The target was soluble inorganic pyrophosphatase 4 from Pentapetalae.

Target sequence: MAPPIEVSTKSYVEKHVSLPTLNERILSSMSHRSVAAHPWHDLEIGPEAPIIFNCVVEIGKGSKVKYELDKTTGLIKVDRILYSSVVYPHNYGFIPRTLCEDSDPIDVLVIMQEPVIPGCFLRAKAIGLMPMIDQGEKDDKIIAVCADDPEYRHYNDISELPPHRMAEIRRFFEDYKKNENKEVAVNDFLPATAAYDAVQHSMDLYADYVVENLRR

Starting nanobody: QVQLVESGGGLVQAGGSLRLSCAASGFTSGGYTMAWFRRAPGKEREFVAAIGNVSDITYYTDSVKGRFTISRDHAKNTVSLQMNSLRPEDTAVYYCARGRYYRNPSGESDYDYWGQGTRVTVSA

A model of the two together, with the target as the first chain:
Amino acid sequence: MAPPIEVSTKSYVEKHVSLPTLNERILSSMSHRSVAAHPWHDLEIGPEAPIIFNCVVEIGKGSKVKYELDKTTGLIKVDRILYSSVVYPHNYGFIPRTLCEDSDPIDVLVIMQEPVIPGCFLRAKAIGLMPMIDQGEKDDKIIAVCADDPEYRHYNDISELPPHRMAEIRRFFEDYKKNENKEVAVNDFLPATAAYDAVQHSMDLYADYVVENLRR
Amino acid sequence: QVQLVESGGGLVQAGGSLRLSCAASGFTSGGYTMAWFRRAPGKEREFVAAIGNVSDITYYTDSVKGRFTISRDHAKNTVSLQMNSLRPEDTAVYYCARGRYYRNPSGESDYDYWGQGTRVTVSA
């Protein structure tokens, strides 16, 4: 692990330095990165939640790299390279200002035409819920479309998508940890209305978390 | 804290109707999934009906479809079960339950608050 970036305004200048000296403005901005917006806490979920909401992409469609939010820094870090021969079938991330019983924000898989880069955010519309048990713990996923993608923005429920699309998603999540000797069970997909309820529940848990922290 | 109080139970002849009501009290920041379960004498508690958190979509066990209707009044924070065409096998103590969202509407594990129950007896 790389050593932590030190917060320092101190500049070091030696004689005959061939490179330009970093000025105080550049050094200060380097130290401020760690206090920049935290995508889990600082990004609003959006006024149309729980139907349409902002989400932060952690993993791009087609990626074999499992990125994840670092809850301390707010940066998206590399967790691991998947052992499996499969890749993430769609853009994948989390919904800001949500909390699940496992202390993570609720996860979302976003169906859209193109991969996007980790760390960006987009507007997603919930179309279904994938109930999942990962190593004995509930780990449900919201299935959504990108609200701003003209190919997909008109879908309102996963029943409107070709069945092979749902089969690919189910197979990916059942299999992606198989070579890591980890068990994942995926139950039948639920309609968009169940997704709305799941997102609302996660918003309510997050609100409770904020209230408890403010009472300190 | 959340408290659930059922009412509307009683004795009714087969073919008759009853309306159960469940009043929820306590603080809440939003809607909750609500359900009715029932326990017949000598049997395990079983799912009857549920209504979604914000969706108001309804679910019913097969034996009550077309006869029972679950509804809710968000302003009064109540859920009701209209039971029509009652049969002797509907005789049970009926319990109101509250959960936060649907994963399995028939599963008791998704419901975290339960009422004390109201008795329904359907005579032949």

The structures and the effect of every change were inferred from computer predictions, not measured.

## Variant 1: Tyr101 to His

The first change was Tyr101 to His, in the binder's CDR3 loop. The starting design had no dependable placement on the target, so the tyrosine's contacts were unknown. The variant came out behind in the prediction. Its own placement was also uncertain, leaving the cost of the smaller ring unexplained.

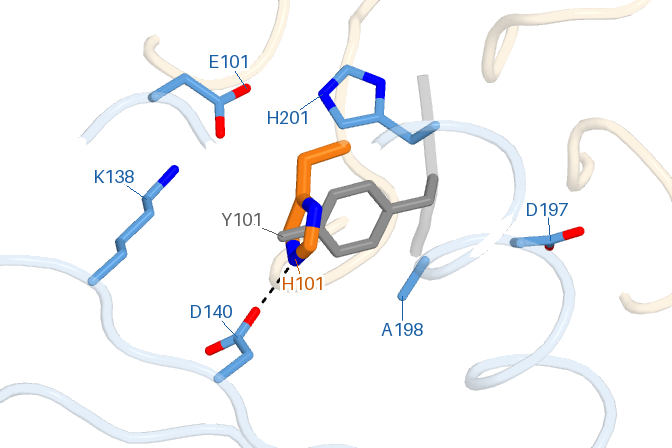
Binder Tyr101 (gray) to His (orange), with target residues including Asp140 and His201 in blue. These views use one predicted model apiece and draw its polar contacts as dashes; the discussion ignores those that don't recur across predictions.

## Variant 2: Tyr101 to Glu

Changing the same binder Tyr101 to Glu replaced the aromatic ring with a flexible acid. The prediction put this behind the starting design. Neither complex was defined well enough to say why.

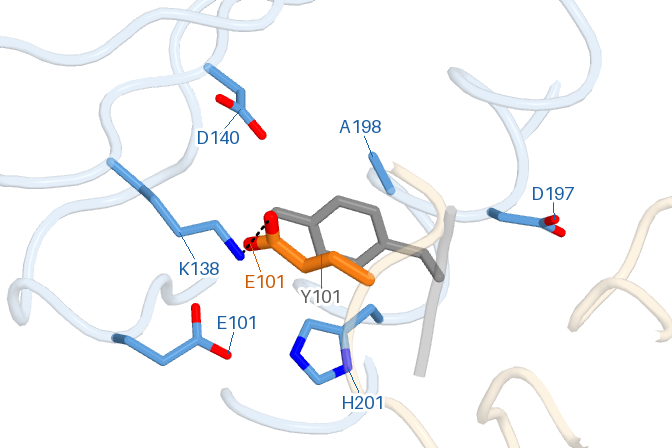
Binder Tyr101 to Glu, with target Asp140, Asp197 and His201.

## Variant 3: Val54 to Tyr

In the binder's CDR2, Val54 to Tyr enlarged a small hydrophobic residue whose partners were unknown. This came out about level in the prediction, still without a reliable binding position, and the valine stayed.

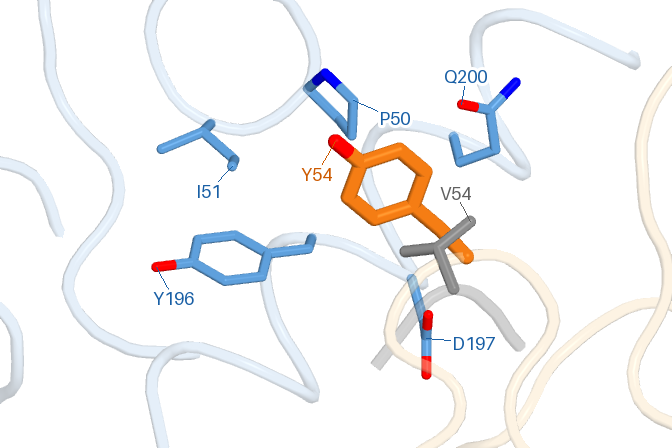
Binder Val54 to Tyr, with target Tyr196, Asp197 and Gln200.

## Variant 4: Val54 to Arg

Val54 to Arg gave the same binder position a long, positively charged side chain. It fell behind in the prediction, with no trustworthy contacts to explain the result.

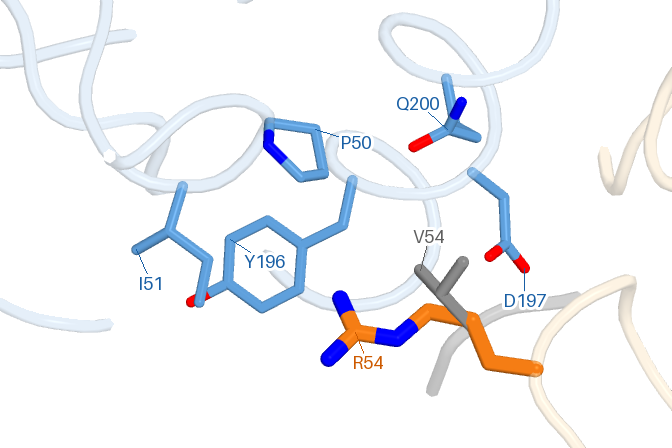
Binder Val54 to Arg, with target Tyr196, Asp197 and Gln200.

## Variant 5: Gly52 to Tyr

Nearby in CDR2, binder Gly52 to Tyr put a bulky ring where there had been no side chain and no known contact. The starting design stayed ahead in the prediction. The variant could not be placed reliably, so crowding or lost loop flexibility were only possibilities.

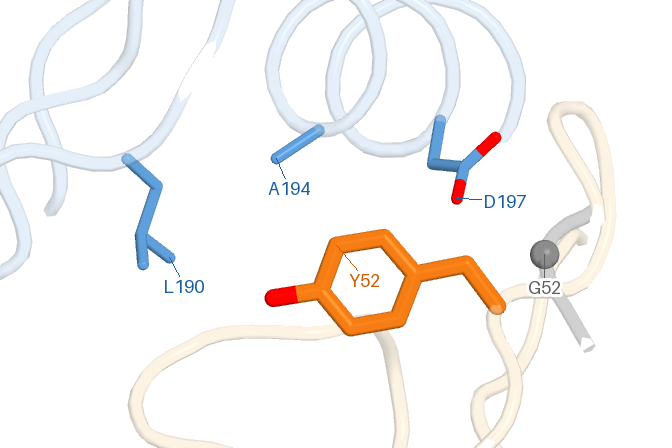
Binder Gly52 to Tyr, with target Leu190, Ala194 and Asp197.

## Variant 6: Gly52 to His

Binder Gly52 to His introduced a smaller, more polar ring there. It too came out behind in the prediction, its placement unresolved. Together, the two results suggested that this position had little tolerance for bulk.

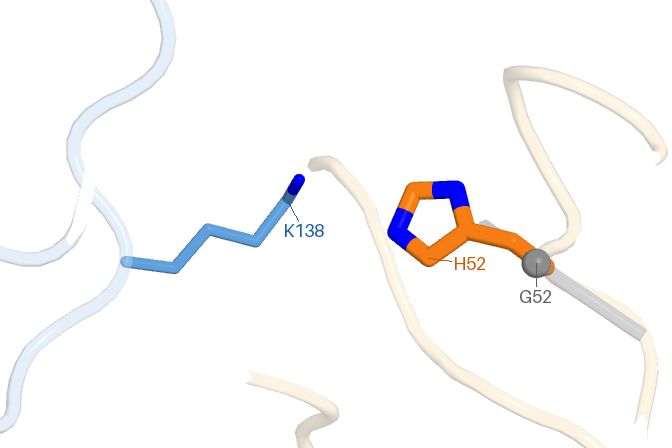
Binder Gly52 to His, with target Lys138 and the old binder overlaid on the new pose.

## Variant 7: Gly31 to Thr

In the binder's CDR1, Gly31 to Thr added a short, branched side chain at a position with no established partner. This variant came out ahead in the prediction and became the parent sequence for the next changes. The complex was now confidently modelled, with the backbone of Thr31 hydrogen-bonded to Asp204 on a target helix. Threonine allows fewer backbone shapes than glycine, so it may have steadied the loop for that bond.

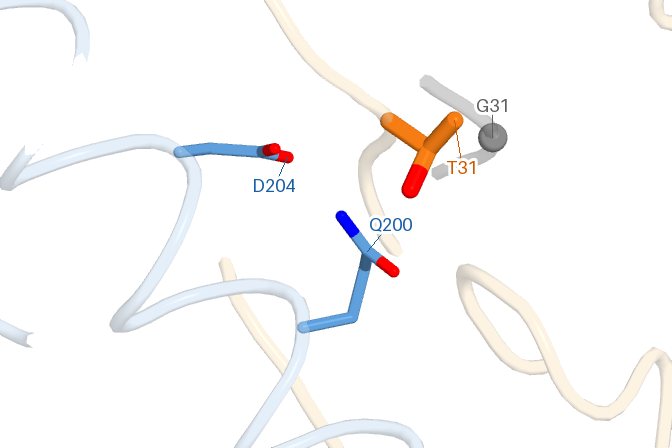
Binder Gly31 to Thr, with target Gln200 and Asp204.

## Variant 8: Tyr101 to Arg

Next came binder Tyr101 to Arg. In the parent sequence, the tyrosine nestled against target Leu129, Asp197, Ala198 and His201, and hydrogen-bonded to Asp140. The variant landed far behind in the prediction and lost its defined placement. Although arginine can pair with acids, this site seemed to need tyrosine's broad ring and hydroxyl, consistent with the histidine and glutamate results.

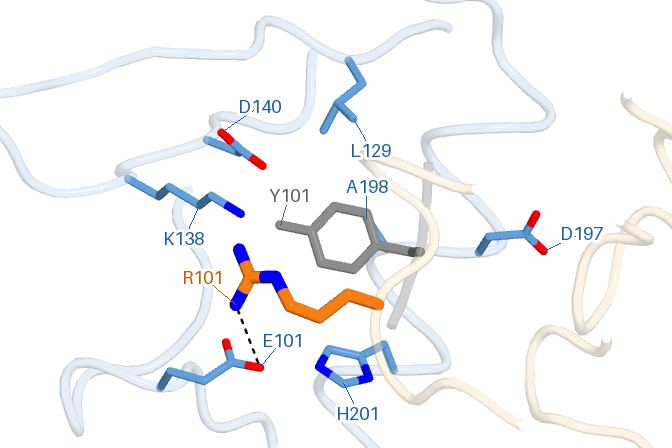
Binder Tyr101 to Arg, with target Leu129, Asp140, Asp197, Ala198 and His201.

## Variant 9: Ser55 to Arg

Binder Ser55 to Arg altered a CDR2 residue that touched target Thr193 and hydrogen-bonded to target Asp197 through both backbone and side chain. In the prediction, it trailed the parent sequence by a wide margin. No dependable complex emerged. Arginine was probably too long to reproduce serine's close fit against the helix.

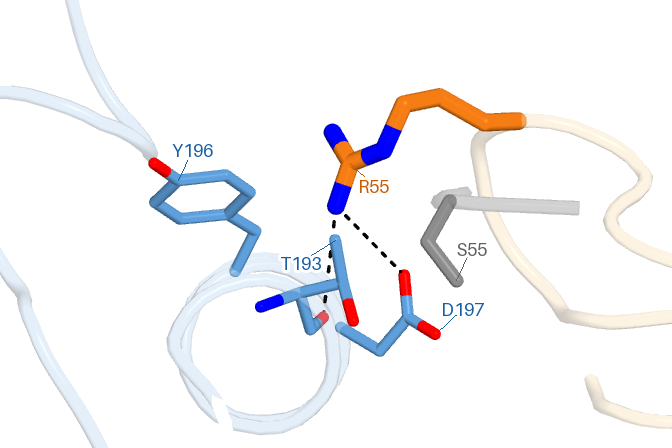
Binder Ser55 to Arg, with target Thr193, Tyr196 and Asp197.

## Variant 10: Ile57 to Phe

Also in CDR2, binder Ile57 to Phe replaced a side chain that only grazed target Thr193. The change moved the design ahead in the prediction and was carried forward. Phenylalanine rested more fully against Thr193, suggesting that its larger, flat ring closed a gap.

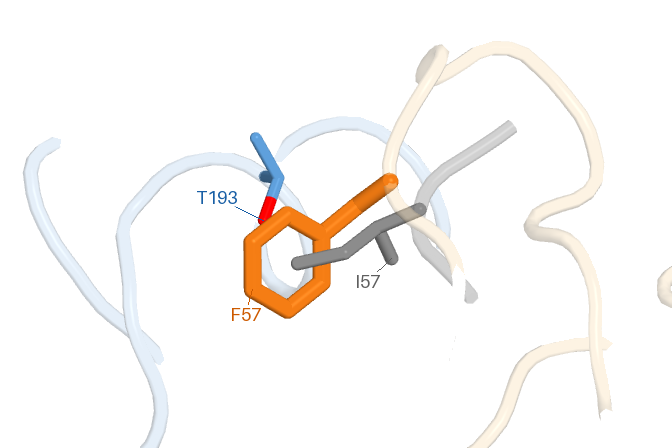
Binder Ile57 to Phe, with target Thr193.

## Variant 11: Arg100 to Gly

Binder Arg100 to Gly removed a CDR3 side chain that lay against target Glu101 and His201 and formed a salt bridge with that glutamate. The variant came out far ahead in the prediction and became the parent sequence.

Glycine merely brushed His201, and binder Val54 lost contact with target Tyr196, but new interactions appeared. Binder Thr31 gained a further hydrogen bond to target Asp204, binder Tyr102 met target Leu190, and the backbone of binder Asn104 hydrogen-bonded to target Asn187. Less bulk or more backbone freedom may have let the loops settle, outweighing the lost salt bridge.

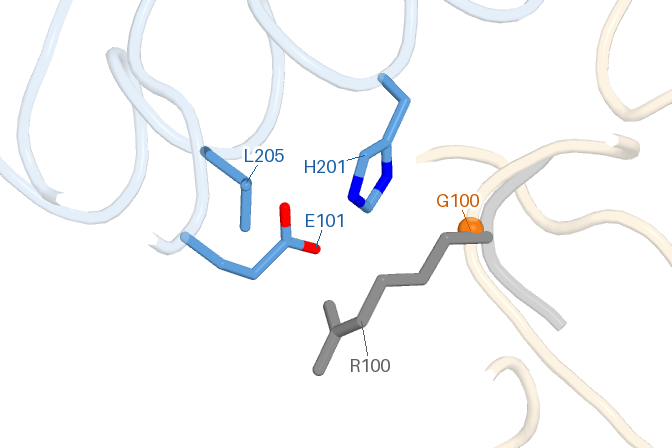
Binder Arg100 to Gly, with target Glu101, His201 and Leu205.

## Variant 12: Val54 to Gln

Binder Val54 to Gln made this CDR2 residue longer and polar. The valine sat against target Asp197 and Gln200, with a backbone hydrogen bond to Asp197. The prediction placed the variant behind the parent sequence.

Glutamine kept the backbone bond and the Gln200 contact but no longer packed against Asp197, and binder Thr31 lost a hydrogen bond to target Asp204. Given the earlier tie for tyrosine and setback for arginine, the position may have preferred some hydrophobic character.

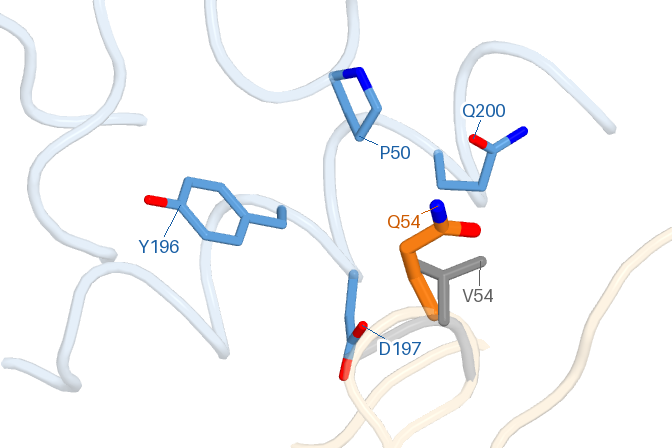
Binder Val54 to Gln, with target Tyr196, Asp197 and Gln200.

## Variant 13: Asn104 to Pro

In CDR3, binder Asn104 to Pro changed a residue that engaged a target loop, hydrogen-bonding to Asn187 and the backbone of Asp188 while touching Leu190. This one finished behind in the prediction.

Proline leaned on target Pro131, Asn187 and Leu190, and binder Val54 regained contact with target Tyr196, but the hydrogen bonds were gone. Proline has neither a backbone NH nor a side-chain amide, and the added packing apparently did not compensate.

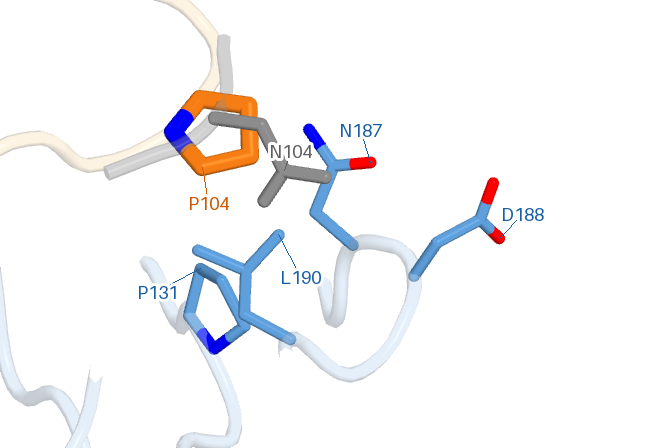
Binder Asn104 to Pro, with target Pro131, Asn187, Asp188 and Leu190.

## Variant 14: Arg103 to Glu

Binder Arg103 to Glu reversed a CDR3 charge. The arginine formed a salt bridge with target Asp140, hydrogen-bonded to the backbone of target Met132, and lay against target Lys138 despite their like charges. The variant dropped far behind in the prediction and could no longer be placed with confidence. Losing those bonds and bringing an acid toward Asp140 probably outweighed any attraction to Lys138.

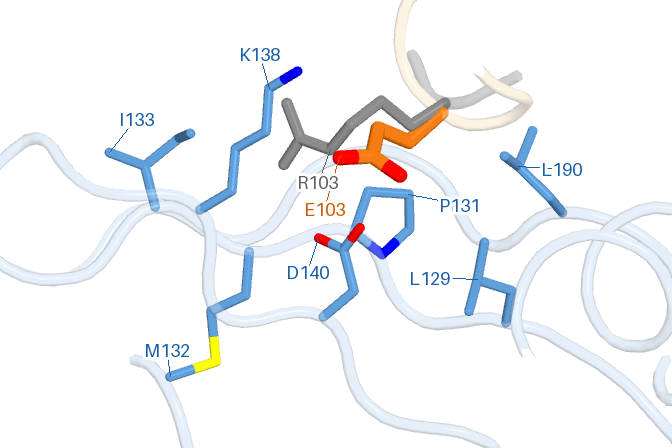
Binder Arg103 to Glu, with target Met132, Lys138 and Asp140.

## Variant 15: Asp110 to Pro

Binder Asp110 to Pro replaced a CDR3 acid that formed a salt bridge with target Lys138. The parent sequence remained far ahead in the prediction.

The binder shifted, leaving proline only skimming target Asp157 and Ser159. Binder Tyr102 lost target Leu190, and binder Asn104 lost its bonds to target Asn187 and Asp188. The missing charge, proline's rigid backbone, or both may have unseated the loop.

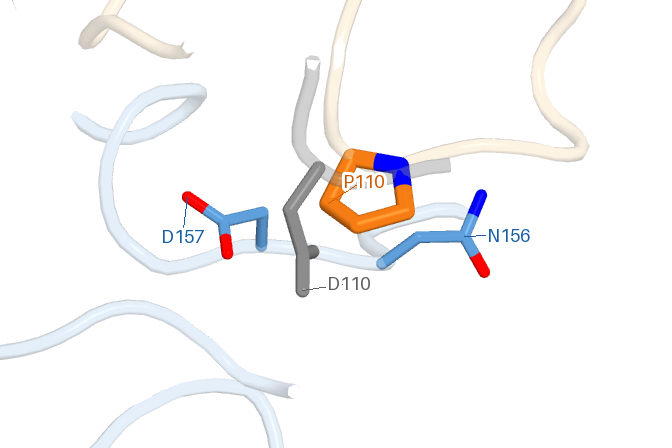
Binder Asp110 to Pro, with target Asn156 and Asp157 and the old binder overlaid on the new pose.

## What the predictions favored

The best design combined Gly31 to Thr, Ile57 to Phe and Arg100 to Gly. It came out far ahead of the start in the prediction, with a confidently modelled interface.

Final sequence: QVQLVESGGGLVQAGGSLRLSCAASGFTSGTYTMAWFRRAPGKEREFVAAIGNVSDFTYYTDSVKGRFTISRDHAKNTVSLQMNSLRPEDTAVYYCARGGYYRNPSGESDYDYWGQGTRVTVSA

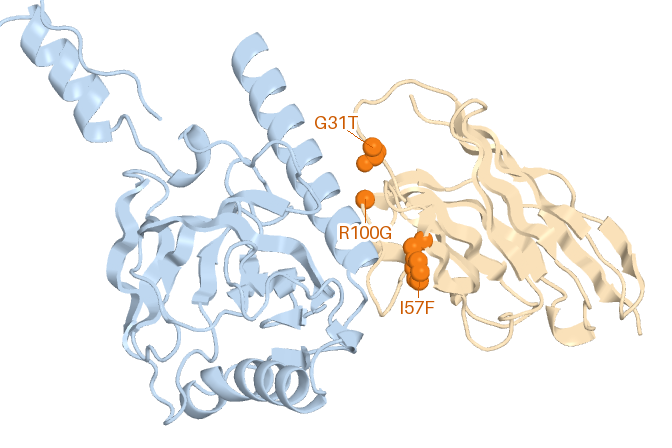
The final complex, with the target pale blue, the binder pale orange and the changed side chains as orange spheres.

Along the target's helical face from Thr193 to Asp208, the predictions favored compact hydrogen-bonding residues opposite the acids: binder Ser29 at Asp208, Thr31 at Asp204, and Asn53 and Ser55 at Asp197. Of these, Ser29 and Asn53 were never varied. Binder Val54 and Phe57 supplied nonpolar packing alongside them.

In the binder's CDR3, the predictions favored glycine at 100, tyrosine at 101 between the target's strand and helix, and a hydrogen-bonding asparagine at 104, with Tyr102 covering target Leu190. They also favored complementary charges, with binder Arg103 facing target Asp140 and binder Asp110 facing target Lys138.

The binder changes they disfavored were rings at 52, long polar side chains at 54 or 55, replacement of Tyr101, an acid at 103, and proline at 104 or 110. Opposite charge alone was not enough: arginine at 100 made a salt bridge, yet the modelled interface fared much better with glycine there.